# Fitting a minibinder to a DUF3368 protein

The binder covers a largely helical surface on its target, a DUF3368 domain-containing protein from Cyanophyceae. Leucine, isoleucine and methionine lie there among charged side chains, most of them positive.

Target sequence: MNKIVINTSPLIVLFKSQLTYFLPQLFTEIIVPSRVWSEIVKAGKIDIASQQLPNSTWAKQVKVSEISSLILPWGIDCGESEVLTFALENNGYRAVIDDAAARKVAKSLNIPFMGTLGILILAKKQGLITSISEPIQALQEAGLWLSNDLIQLLKEQVKE

Starting binder, 82 residues: SSREELLRELREAAAALRRLRPRYEAGELSADEYEEYSDVVGDLLRAALIDYGDGDLTDDDLAEFFRQVAELRREVEAVLAR

Folding the sequences together gives this model.
């Protein structure tokens, strides 16, 4: 269970916070569906994620030919649909999704998932970082909404 | 042992959810905040499981772990449905 398929928003936030170096150290495969890839590179050449993704050797672009009939009726975003379809149809992959609607689909269909904060906690537990405070600040500056209560919950769970 | 570590993580997750629920019921957390914070707790449990490969877990240990995770999720969902 150290393989992931990652959605647009977690990947963009990790690029903007300069934390993508966690990914190849934590996971043996990092799948980026072609829809997600396209969404990121279409954002424009001045965006750091669109500049860096094509040169990221750890990112494996995969075409998802058809959205699962179990996922399609939920009406979620196309990129999220491809992420969840891939994770549903390929054992051993965990979806990386932050959006509440996508998480509800994953829960309803028992698709393994985690969020950006889960990646941060895993990096802390594996010793890639010694404190979560600096990475949390970087994620906030990159646009991840984190309340003070959520930050405190995270610190309590990693014993900081 | 890996089993003891996962059981400890489950107890800590249950304790965290137990602390969140009365704050939600008192109106101090919105439904969206309660669900988000509960998902973060779930993410911590999934992260702990990723490292189980160097442990001594049996198939029965994994089944029990997933059963308890599902139970915690159902408790959160029941609270939100209210």
């Amino acid at each position: 269970m150290n393989k992931i398929v990652i959605n647009t928003s977690p990947l963009i936030v990790l690029f903007k916070s300069q934390l993508t170096y966690f990914l190849p150290q934590l996971f043996t495969e990092i799948i980026v569906p072609s829809r997600v890839w396209s969404e990121i590179v279409k954002a424009g050449k001045i965006d750091i994620a669109s500049q860096q993704l094509p040169n990221s050797t750890w990112a494996k672009q995969v075409k998802v030919s058809e959205i699962s009939s179990l996922i399609l009726p939920w009406g979620i975003d196309c990129g999220e649909s491809e992420v969840l379809t891939f994770a549903l149809e390929n054992n051993g992959y965990r979806a990386v999704i932050d959006d509440a609607a996508a998480r509800k689909v994953a829960k309803s269909l028992n698709i393994p998932f985690m969020g950006t904060l889960g990646i941060l906690i895993l990096a802390k537990k594996q010793g890639l970082i010694t404190s979560i405070s600096e990475p949390i600040q970087a994620l906030q500056e990159a646009g991840l909404w984190l309340s003070n209560d959520l930050i405190q919950l995270l610190k309590e769970q990693v014993k900081e | 042992s890996s089993r003891e570590e996962l059981l400890r993580e489950l107890r800590e997750a249950a304790a965290a959810l137990r602390r969140l629920r009365p704050r939600y019921e008192a109106g101090e957390l919105s439904a969206d905040e309660y669900e988000e914070y509960s998902d973060v707790v779930g993410d911590l449990l999934r992260a702990a499981l990723i490292d189980y490969g160097d442990g001594d877990l049996t198939d029965d240990d994994l089944a029990e772990f997933f059963r308890q995770v599902a139970e915690l999720r159902r408790e959160v969902e029941a609270v939100l449905a209210r």

All structures and binding effects here are computed rather than measured. Each mutant is made from the running best, initially the starting binder, and compared with it. Residues belong to the binder unless marked as the target's.

## 1. Glu9His and Leu29Gly

Is the Glu9His and Leu29Gly mutant likely to gain or lose affinity? It is predicted to lose a great deal.

Glu9, in helix 1, forms a salt bridge with target Lys125, while loop residue Leu29 only grazes target Asp149. The mutant has no reliable pose. A lost charge pair or a looser loop could be responsible.

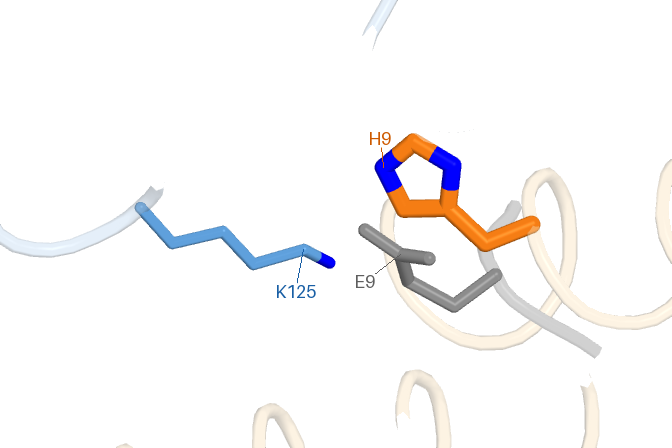
Glu9His overlaid on the earlier pose near target Lys125, with the old side chain gray, the new one orange and target residues blue. In every panel, a dashed line is a polar contact in that particular model; the text counts only contacts that most of the models share.

## 2. Glu12Gln

Does the Glu12Gln mutant bind more poorly than the running best? No, predicted binding is comparable.

In helix 1, Glu12's salt bridge to target Lys159 gives way to faint contact with target Gln157 and Lys159. The bridge seems dispensable, but without a gain Glu12 stays.

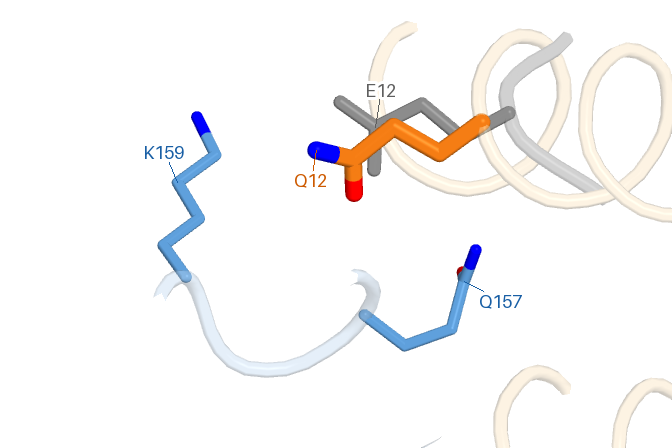
Glu12Gln beside target Gln157 and Lys159.

## 3. Glu9Tyr and Arg23Tyr

Do Glu9Tyr and Arg23Tyr improve complementarity at the interface? No, modelled binding worsens sharply.

Glu9 and Arg23 tie helix 1 to target Lys125 and Asp149, respectively. Neutral tyrosines cannot form these salt bridges, and the mutant cannot be placed with confidence. Either mutation, or both, could be responsible.

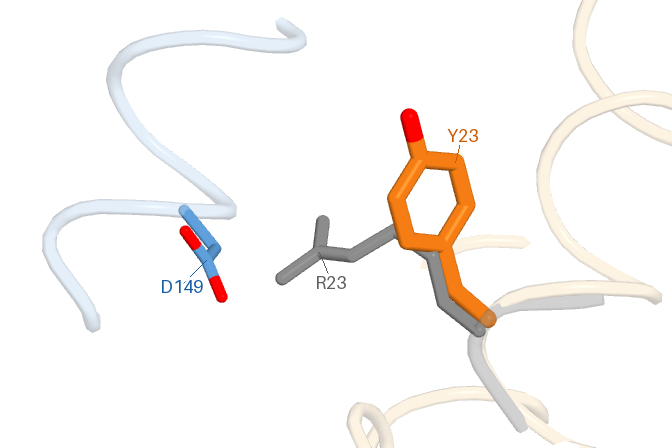
Arg23Tyr overlaid on the earlier pose near target Asp149.

## 4. Glu12Lys and Asp43His

Do Glu12Lys and Asp43His weaken or strengthen the binder's grip? They are predicted to weaken it greatly.

Asp43, in helix 2, pairs with target Arg103, rests against target Met114 and Gly118, and hydrogen-bonds to the backbone of target Gly115. Histidine removes its negative charge, while Lys12 would face a like charge in target Lys159. No dependable pose emerges, and the effects cannot be separated.

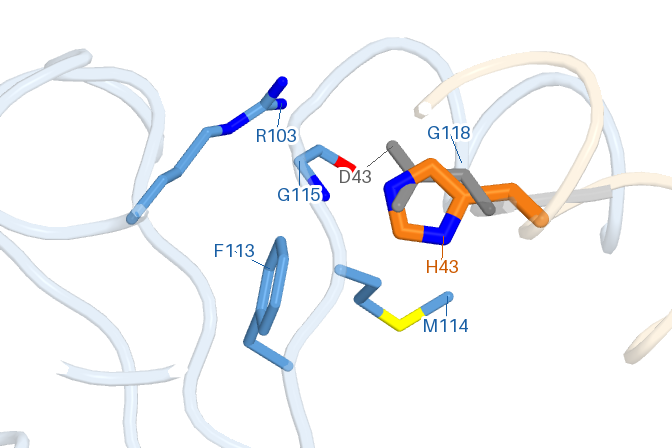
Asp43His among target Arg103, Met114, Gly115 and Gly118.

## 5. Arg19Gln

Is the Arg19Gln mutant predicted to bind more strongly? No, it is expected to bind far more weakly.

Arg19, in helix 1, forms a salt bridge with target Glu156. Glutamine is polar but shorter and uncharged, so losing that bridge is a plausible cause, though the mutant's pose is uncertain.

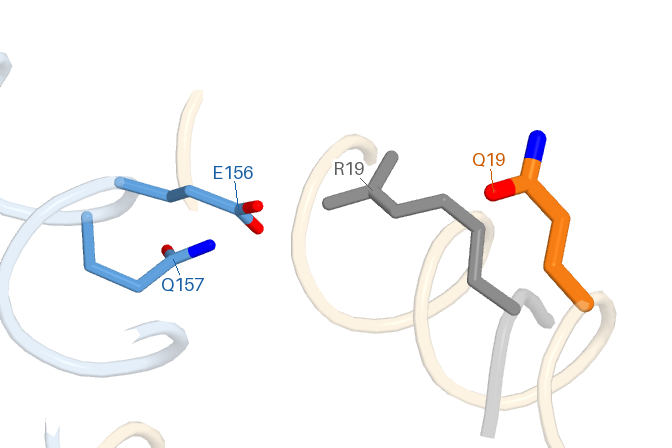
Arg19Gln overlaid on the earlier pose near target Glu156 and Gln157.

## 6. Arg19Leu

Is Arg19Leu likely to raise or lower affinity? Predicted affinity falls steeply.

Leucine also gives up the bridge to target Glu156 and leaves no trustworthy pose. With polar and hydrophobic replacements both faring badly, arginine's charge and reach probably matter. The starting binder remains the running best.

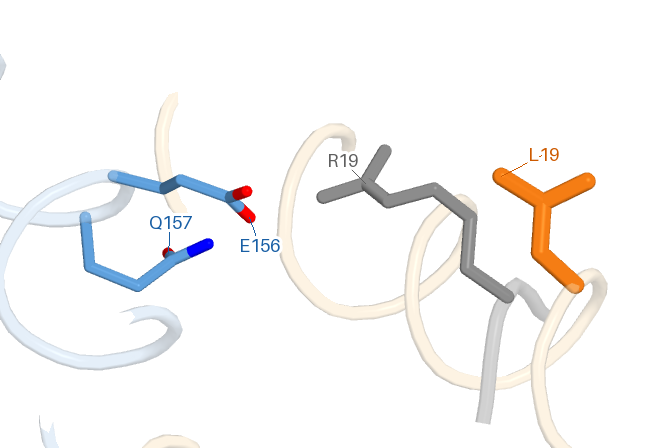
Arg19Leu overlaid on the earlier pose near target Glu156 and Gln157.

## 7. Asp51Thr

Is the Asp51Thr mutant a poorer binder than the running best? No, it is predicted to bind far more strongly and becomes the running best.

Asp51, in helix 2, only brushes target Leu122 and Gln126. Threonine lies against target Lys125 and hydrogen-bonds to target Gln126. Its methyl and hydroxyl groups may suit this partly hydrophobic spot better than a carboxylate, which is costly to remove from water.

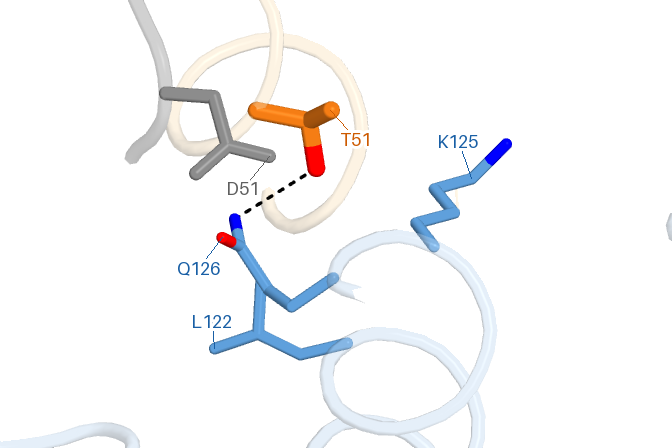
Asp51Thr beside target Leu122, Lys125 and Gln126.

## 8. Ala48Glu

Does Ala48Glu improve the fit to the target? No, computed binding worsens, so Ala48 stays.

This helix 2 alanine hardly reaches target Lys125, whereas glutamate presses against it and forms a salt bridge. The added contacts do not explain the loss.

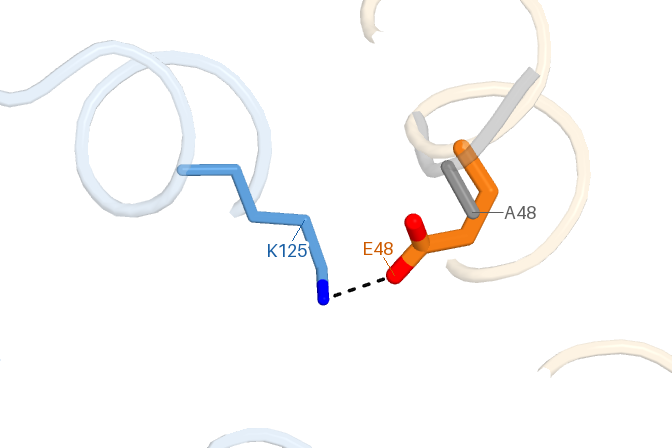
Ala48Glu beside target Lys125.

## 9. Arg46Ala

Does Arg46Ala loosen or tighten the binder's hold? It is predicted to tighten it greatly, and the mutation is carried forward.

Arg46, in helix 2, contacts target Phe113 and hydrogen-bonds to its backbone, but sits close to target Arg94 and Arg103. Alanine instead nestles against target Met114. Relief from charge repulsion probably outweighs the lost contacts.

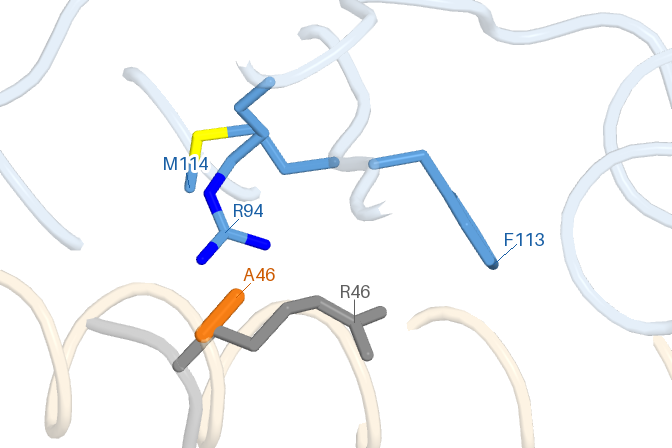
Arg46Ala beside target Arg94, Phe113 and Met114.

## 10. Ala16Met

Is the Ala16Met mutant predicted to bind more strongly? No, it appears comparable, and the running best is unchanged.

Ala16, in helix 1, skims target Leu153 and Gln157. The longer methionine packs against both, and Glu9 gains a hydrogen bond to target Gln157, yet these additions bring no evident benefit.

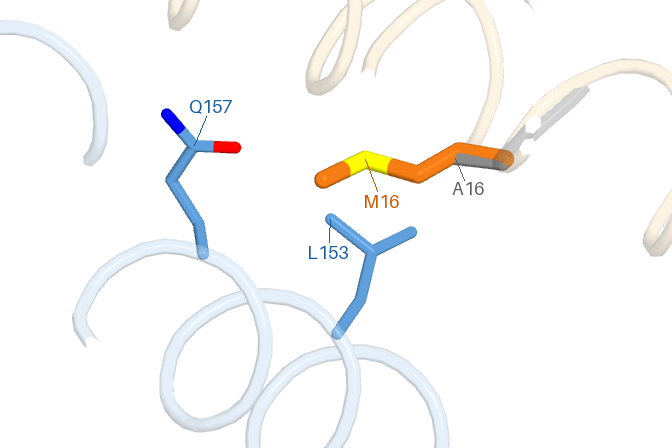
Ala16Met beside target Leu153 and Gln157.

## 11. Asp54Val

Is the Asp54Val mutant likely to gain or lose affinity? Probably neither, as predicted affinity holds, and Asp54 stays.

This loop aspartate makes only glancing contact with target Met1, and valine finds no lasting partner. The position seems peripheral.

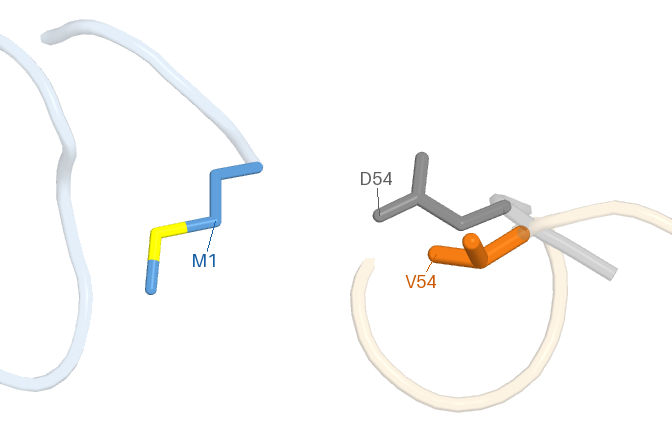
Asp54Val near target Met1.

## 12. Asp43Thr

Does the Asp43Thr mutant bind less well than the running best? Yes, predicted binding is far weaker, so Asp43 stays.

Threonine still touches target Gly118 but loses aspartate's links to target Arg103, Met114 and Gly115. The binder shifts, separating Glu35 from target Lys104 and Tyr37 from target Ser147 and Asp149. This suggests that Asp43 holds helix 2 in position.

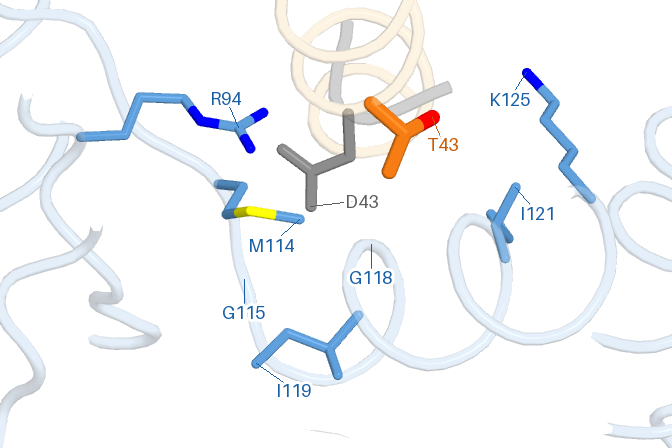
Asp43Thr with target Arg94, Met114, Gly115, Gly118 and Ile121.

## 13. Ala16Met and Leu44Gly

Do Ala16Met and Leu44Gly together improve complementarity? Yes, modelled binding improves, and both join the running best.

Leu44, in helix 2, lies against target Ile121 and Gln157, which glycine scarcely reaches. Met16 meets target Leu153, Glu156 and Gln157. Val40 trades target Leu117 for target Leu153 and gains a hydrogen bond from its backbone to target Gln157. Since Ala16Met alone changes little, Leu44Gly appears to contribute, though perhaps only alongside Met16.

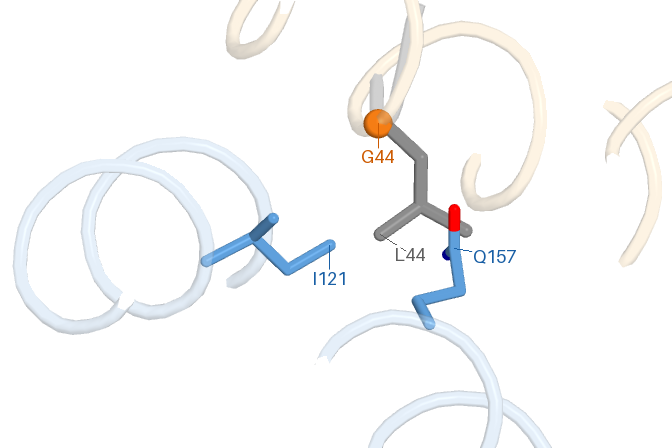
Leu44Gly beside target Ile121 and Gln157.

## 14. Ser38Thr

Does Ser38Thr weaken or strengthen the grip? Neither, the predicted grip is essentially unchanged, and Ser38 stays.

Both side chains lack persistent target contact at this helix 2 position, so the extra methyl group probably has little to act on.

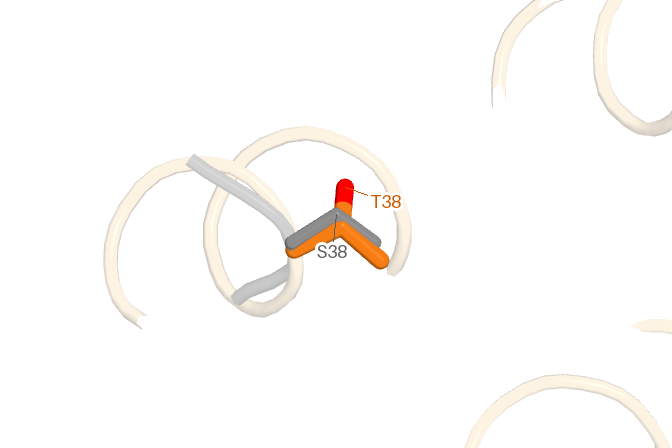
Ser38Thr, with no target residue close enough to draw.

## 15. Asp43Asn and Ala47Leu

Is the Asp43Asn and Ala47Leu mutant predicted to bind more strongly? No, computed binding is far weaker, and neither mutation is kept.

Asparagine still touches target Met114 but loses the salt bridge to target Arg103 and the hydrogen bond to target Gly115. One helical turn along, Leu47 keeps alanine's contacts with target Ile121 and Leu122 and adds target Gly118. Ala46 and Ile50 leave target Met114. The lost charge fits the other position 43 results, but leucine's bulk may also matter.

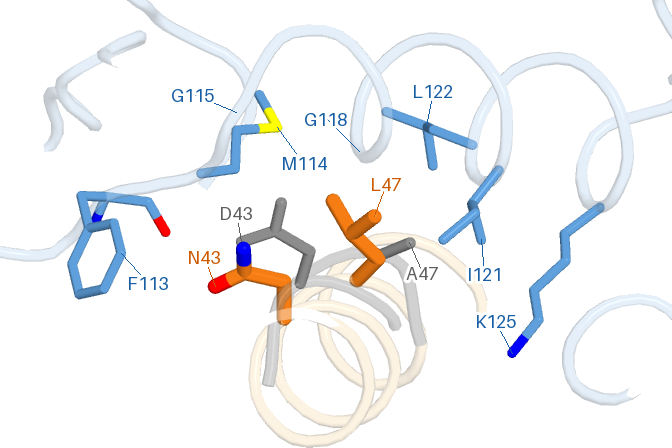
Asp43Asn and Ala47Leu among target Met114, Gly115, Gly118, Ile121 and Leu122.

## 16. Gly44Phe

Is Gly44Phe likely to raise or lower affinity? Predicted affinity is about the same, so Gly44 stays.

Where glycine makes little contact, phenylalanine packs against target Ile121, Leu154, Gln157 and Val158. However, Met16 leaves target Glu156, and Val40 loses its links to target Leu153 and Gln157. Gains and losses may cancel, so small size is apparently not required here.

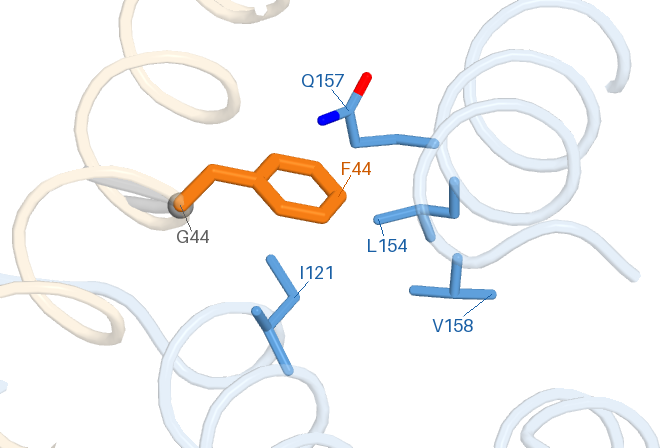
Gly44Phe among target Ile121, Leu154, Gln157 and Val158.

## What this target wants

The best design overall is mutant 13, which carries Ala16Met, Leu44Gly, Arg46Ala and Asp51Thr. It has a confidently modelled interface and is predicted to bind far better than the start.

Final sequence: SSREELLRELREAAAMLRRLRPRYEAGELSADEYEEYSDVVGDGLAAALITYGDGDLTDDDLAEFFRQVAELRREVEAVLAR

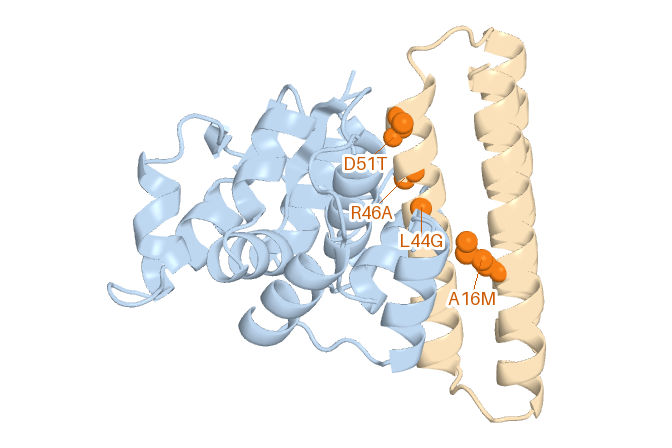
The final complex, with the target pale blue, the binder pale orange and side chains that differ from the start as orange spheres.

The predictions favor two charged anchors: Asp43 against target Arg103 and the Gly115 backbone, and Arg19 against target Glu156. Glu35 and Asp39 meet the target's basic residues, while Tyr37, Val40, Ala47 and Ile50 cover its hydrophobic surface, though none of these is tested alone. The salt bridges of Glu9 and Arg23 seem worth keeping, on the evidence of double mutants only.

They also favor a small, neutral residue at binder position 46, threonine over aspartate at 51, and methionine at 16 paired with glycine or phenylalanine at 44. They argue against removing either anchor's charge, placing a positive side chain near target Arg94 and Arg103, or adding glutamate at binder position 48 merely to gain a salt bridge.